# Side-chain substitutions in a minibinder against a DUF4426 protein

The target was a DUF4426 domain-containing protein from Pseudomonadota.

Target sequence: MKYLLTLLISLWVSQAQAQQSERFDQFELHYSIVYTTFLTAEIAAEFGIPRGKDKAMLTLSVRDADAGDIEGRPMAIEGKTWDLITGGDMKVKEVKEGRATYYLVPFEFLDREYRFFEFTFTPEGSEKAYKYKFQTQLWRQE

Starting binder sequence: SNMTIREKLKEMLREGAENLKNEDFFSDEEIAAALKNSLAVVDEFSDEEVEEAYRLYERKLREQ

All structures and binding outcomes here are computed predictions, with no experimental measurements behind them.

## 1. L56H

In the binder's third helix, Leu56 rested against target Leu110. Replacing it with histidine gave a variant that outperformed the starting design in silico and became the parent.

His56 kept the Leu110 contact and also reached target Glu108, although binder Ala53 lost touch with Leu110. A polar ring may suit this border between a hydrophobic residue and an acidic one better than leucine does.

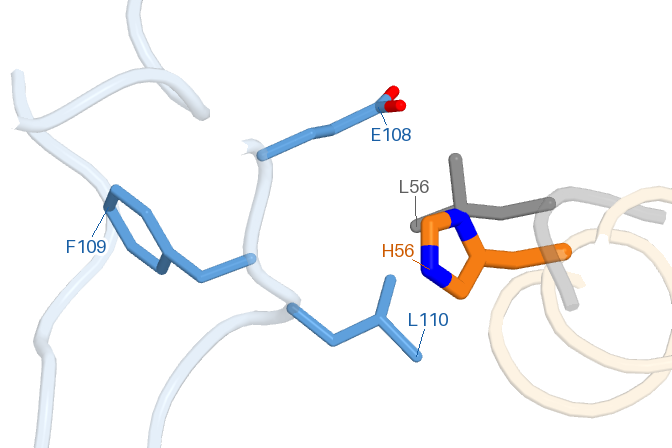
L56H near target Glu108, Phe109 and Leu110, with the old side chain in gray, the new one in orange and target residues in blue. Throughout, dashed lines are the polar contacts of just the one model drawn; a bond that most other predictions lack is treated as absent in the text.

## 2. G16Y

Binder Gly16, in the first helix, only grazed target Leu84 and Ile85. With tyrosine there, the variant scored far below the parent and was dropped.

No reliable bound structure emerged, so there were no new contacts to inspect. Glycine probably let the helix lie close to the target, leaving no room for an aromatic ring.

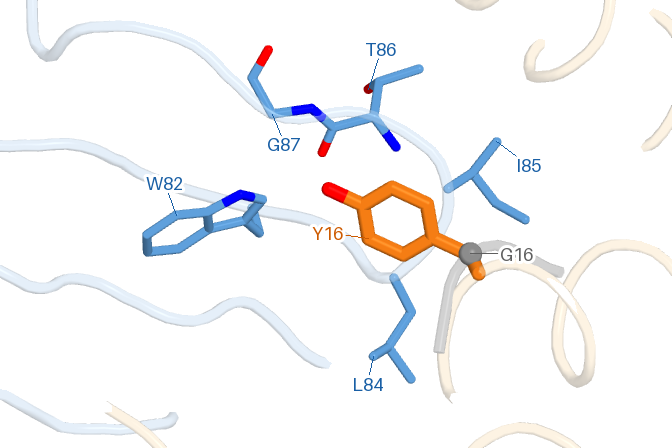
G16Y with target Trp82, Leu84, Ile85, Thr86 and Gly87.

## 3. S38T

This substitution added a methyl group to Ser38, a second-helix residue in marginal contact with target Leu84 and Tyr114. The variant scored about level with the parent, and serine stayed.

Thr38 and binder Leu35 both settled against target Leu84, but the extra packing brought no evident benefit.

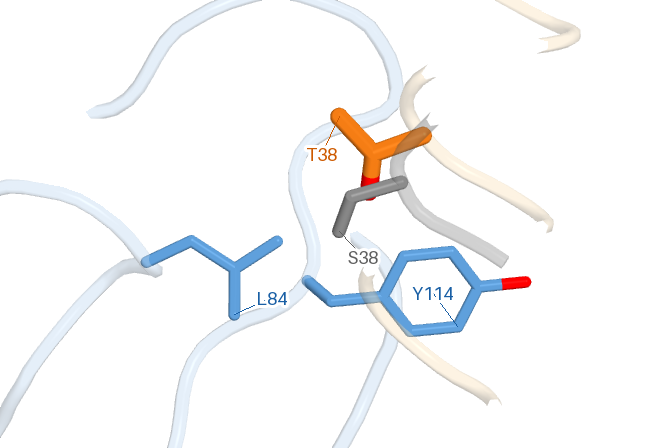
S38T beside target Leu84 and Tyr114.

## 4. Y57K

Tyr57, in the binder's third helix, lay against target Asp83, Ile85 and Leu110 and hydrogen-bonded to Glu113. By the model, the lysine variant was about as likely to bind as the parent, and it was not adopted.

Lys57 still touched Ile85 and Leu110 and formed salt bridges with Asp83 and Glu113, while contacts shifted around binder His56 and Lys60. A hydrocarbon stem with a polar tip could apparently do both of tyrosine's jobs.

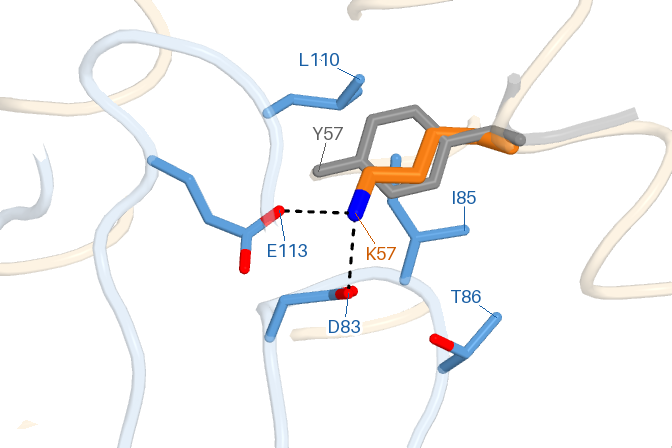
Y57K among target Asp83, Ile85, Thr86, Leu110 and Glu113.

## 5. E30R

Glu30, in the second helix, formed a salt bridge with target Lys133. Reversing its charge with arginine made the binder underperform in silico, so glutamate was retained.

Arg30 lay against target Gln135 instead. The likely cost was the lost ion pair, perhaps compounded by a positive charge near the lysine.

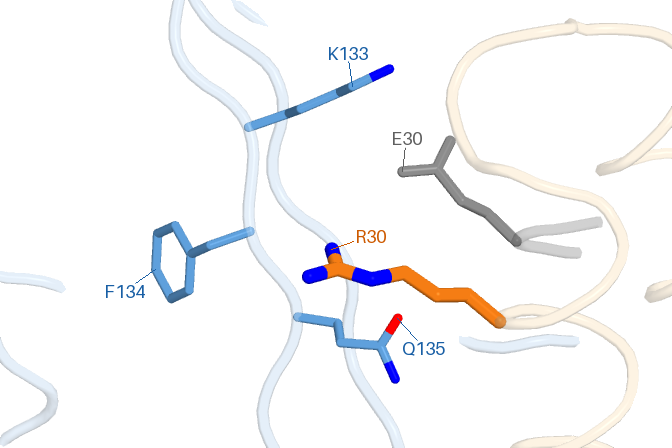
E30R near target Lys133, Phe134 and Gln135.

## 6. A34I

One turn along the same helix, Ala34 touched target Phe116. An isoleucine variant performed much like the parent in silico and was set aside.

Ile34 reached target Leu84 and Tyr114 as well as Phe116, but binder Glu23 lost its contact with target Trp82. The gain and the loss may have offset each other.

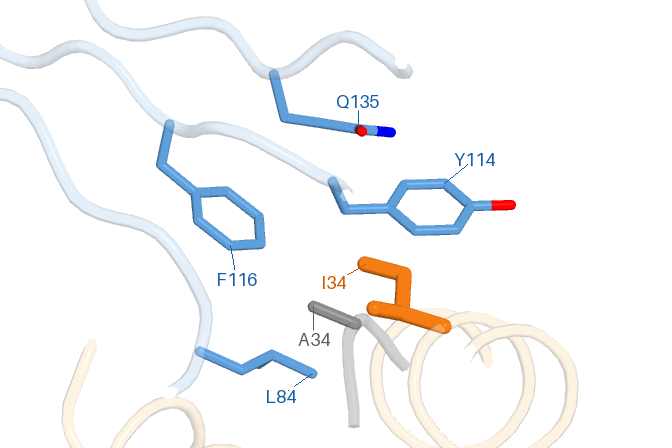
A34I with target Leu84, Tyr114, Phe116 and Gln135.

## 7. A33E

Binder Ala33, also in the second helix, had no consistent contact with the target. Changing it to glutamate left the predicted likelihood of binding about the same, and alanine remained.

Glu33 found no partner either, as would be expected outside the interface. Two distant contacts lapsed without apparent cost: binder Glu52 with target Arg140, and binder His56 with target Glu108.

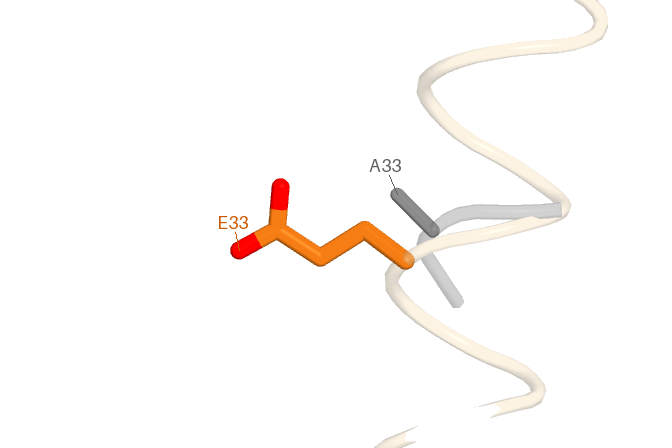
A33E, with no target residue near enough to be shown.

## 8. F25S

Phe25 sat in the loop between the binder's first two helices, leaning on target Glu118 while its backbone hydrogen-bonded to target Lys133. The serine variant scored above the parent and replaced it.

Ser25 preserved the backbone bond and added a hydrogen bond to Glu118, while binder Lys60 lost contact with target Thr86. A bulky nonpolar ring was plausibly a poor neighbor for the carboxylate, though this variant alone could not separate the effects of size and polarity.

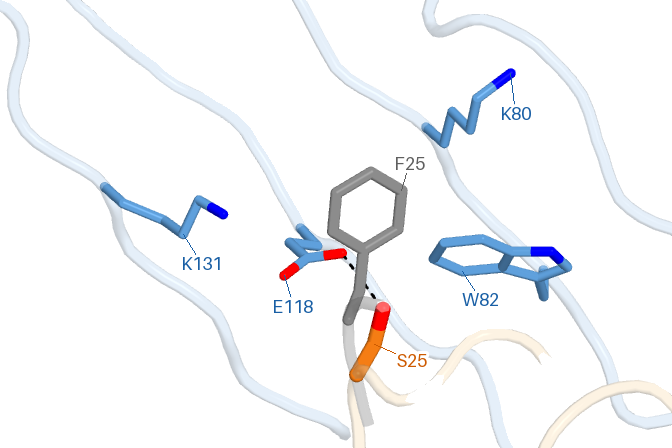
F25S near target Lys80, Trp82, Glu118 and Lys131.

## 9. S25A

Ser25, hydrogen-bonded to target Glu118 and through its backbone to Lys133, was next trimmed to alanine. The result was more likely to bind, by the model, and was carried forward.

Ala25 gave up the Glu118 bond, kept the one to Lys133 and nestled against target Trp82. The hydroxyl was therefore dispensable. Together, the two substitutions suggested that small size mattered most, with a methyl group well suited to the neighboring indole.

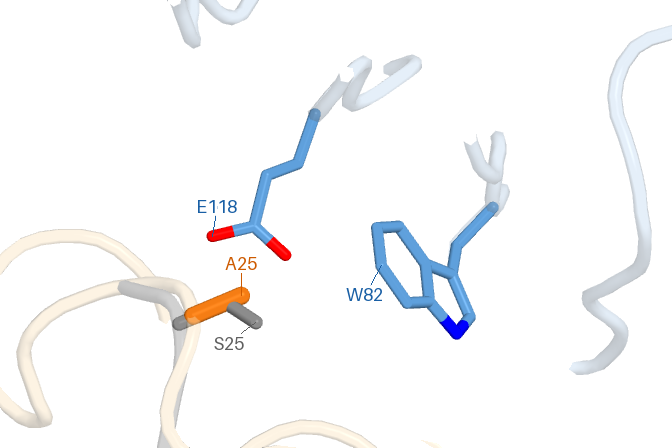
S25A beside target Trp82 and Glu118.

## 10. Y57L

Leucine replaced binder Tyr57, which contacted target Asp83, Ile85 and Leu110 and hydrogen-bonded to Glu113. This variant underperformed the parent in silico and was discarded.

Leu57 held only the hydrophobic partners, Ile85 and Leu110, and a backbone hydrogen bond between binder Ala17 and target Leu84 also disappeared. Since lysine had been tolerated, the position seemed to need a polar tip that reached the acidic residues, whether or not it had a ring.

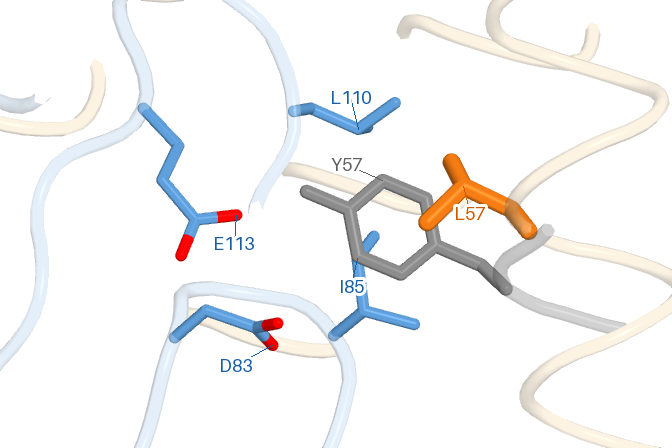
Y57L among target Asp83, Ile85, Leu110 and Glu113.

## 11. F26V

The binder's loop residue Phe26 was surrounded by target Trp82, Phe116, Phe117, Lys133 and Phe134. Valine made the design far less likely to bind, by the model, and was not kept.

Of those partners, Val26 reached only Trp82 and Phe116. The first helix also lost contacts, including those from binder Leu20 to Phe116 and binder Glu23 to Trp82. A short, branched side chain probably underfilled this aromatic site, and new packing against target Leu84 did not compensate.

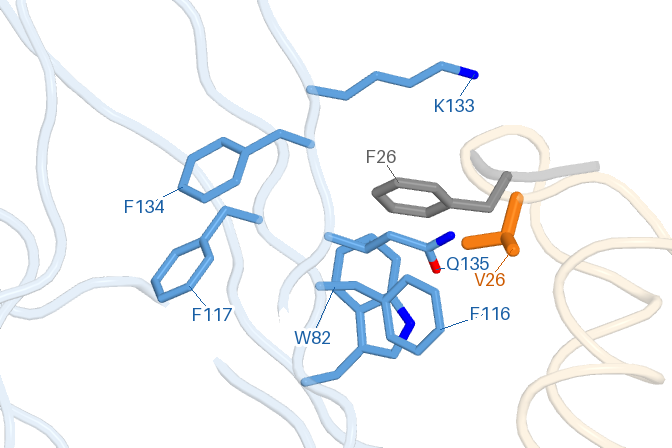
F26V with target Trp82, Phe116, Phe117, Lys133, Phe134 and Gln135.

## 12. E23M

Glu23, at the end of the first helix, lay against target Trp82. Methionine in its place scored below the parent, so glutamate stayed.

Met23 still touched Trp82, but binder Ala17 lost its backbone bond to target Leu84, and binder Phe26 lost target Phe117. The local contact did not explain the result, though a small shift of the binder might.

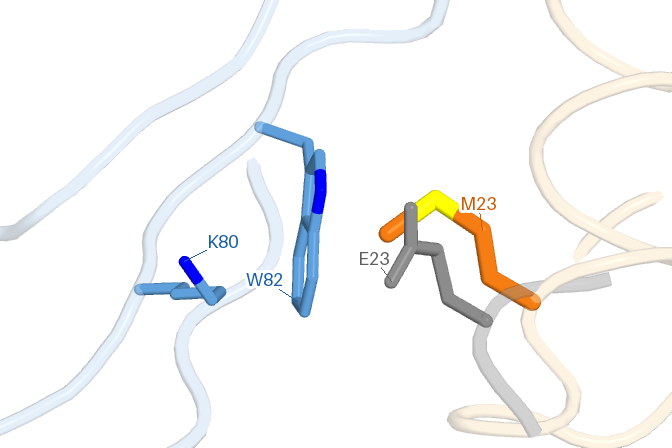
E23M near target Lys80 and Trp82.

## 13. I31V

Ile31, in the second helix, merely brushed target Leu84. Shortened to valine, it scored on a par with the parent, which was left unchanged.

Val31 made the same glancing contact, so the missing carbon presumably contributed little to the interface.

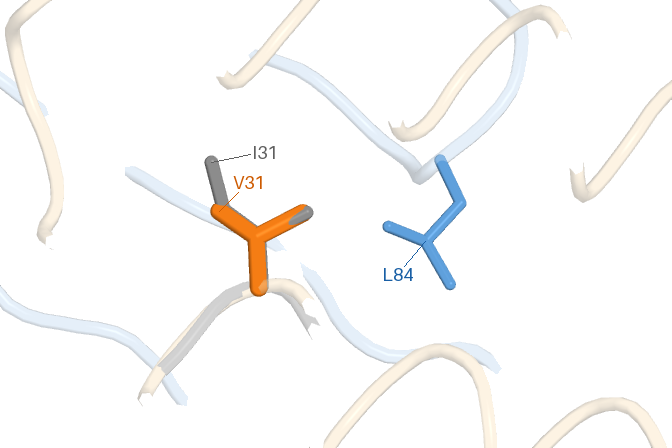
I31V beside target Leu84.

## 14. F26W

Binder Phe26, set among target Trp82, Phe116, Phe117, Lys133 and Phe134, was now enlarged to tryptophan. In silico, the variant underperformed by a wide margin and was rejected.

Trp26 gained target Glu118 but lost Trp82 and Phe117, and the backbone bond from binder Ala17 to target Leu84 was again absent. With both a smaller and a larger residue faring badly, the site appeared to select for phenylalanine's size and shape.

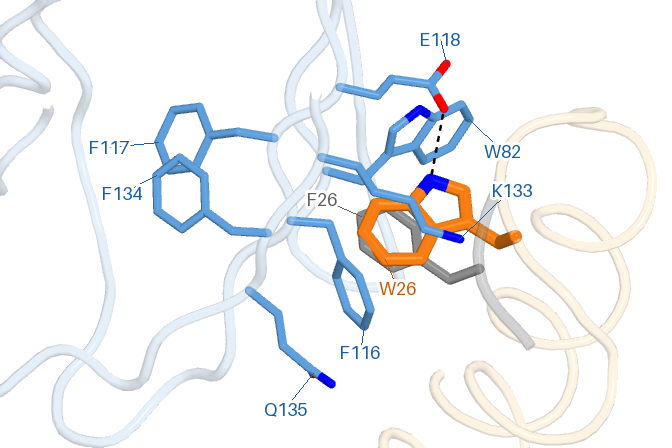
F26W with target Trp82, Phe116, Phe117, Glu118, Lys133 and Phe134.

## 15. D24S

Asp24, in the same binder loop, had no stable partner on the target. The serine variant outperformed the parent in silico and took its place.

Ser24 lay against target Trp82, and binder Glu23 gained a hydrogen bond to that residue, although binder Phe26 no longer touched it. The backbone bond of binder Ala25 switched from target Lys133 to Glu118. Removing a negative charge near Glu118 may have let the loop settle more favorably.

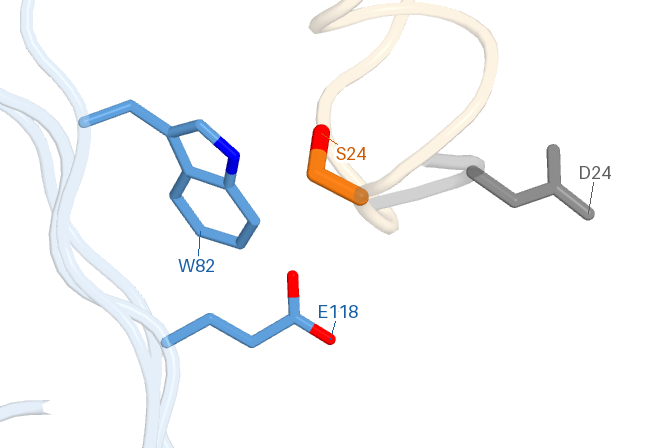
D24S near target Trp82 and Glu118.

## 16. A34M

In this parent, binder Ala34 touched target Tyr114 and Phe116. The methionine variant scored below it and was not retained.

Met34 added contacts with target Asp83, Leu84 and Arg115, but binder Glu23 let go of target Trp82, and binder Ala25 of target Lys133. As with isoleucine, bulk here seemed to buy local packing at the expense of contacts around the loop, this time at a net cost.

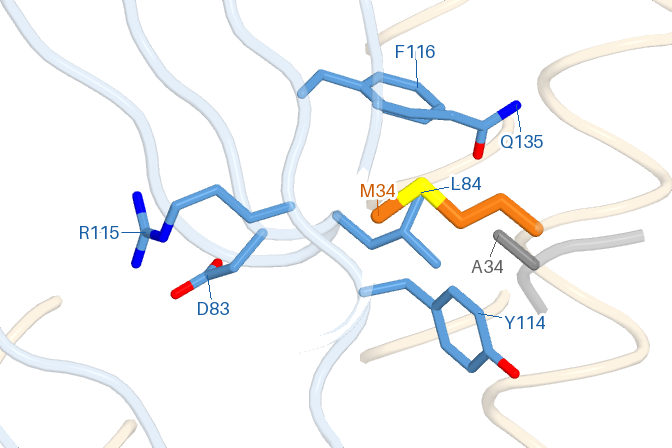
A34M among target Asp83, Leu84, Tyr114, Arg115, Phe116 and Gln135.

## What the target wants from a binder

The best design was L56H/F25A/D24S, which scored far above the starting design in silico.

Final binder sequence: SNMTIREKLKEMLREGAENLKNESAFSDEEIAAALKNSLAVVDEFSDEEVEEAYRHYERKLREQ

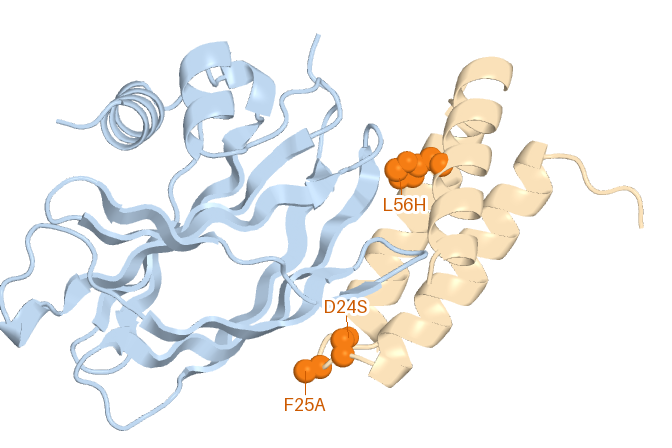
The final complex, with the target in pale blue, the binder in pale orange and side chains that differ from the start as orange spheres.

The predictions favored a binder that covered the target's hydrophobic residues and paired with the charges around them. Binder Met12, Leu13 and Leu61 covered the target loop around Ile85, and binder Leu20 met target Trp82 and Phe116, though none of these positions was varied.

Among the binder positions tested, the model strongly preferred phenylalanine at 26, against target Phe116, Phe117 and Phe134. It favored small, uncharged residues at 24 and 25 and glutamate at 23, near target Trp82. It also favored an acid at 30 facing target Lys133, histidine at 56 between target Glu108 and Leu110, and a long, polar-tipped side chain at 57 reaching target Asp83 and Glu113.

The predictions argued against bulk at binder position 16, resizing Phe26, a positive charge at 30, methionine at 23 or 34, and a purely nonpolar residue at 57. Added contacts at one position were a poor guide to predicted binding, because they could come with losses elsewhere.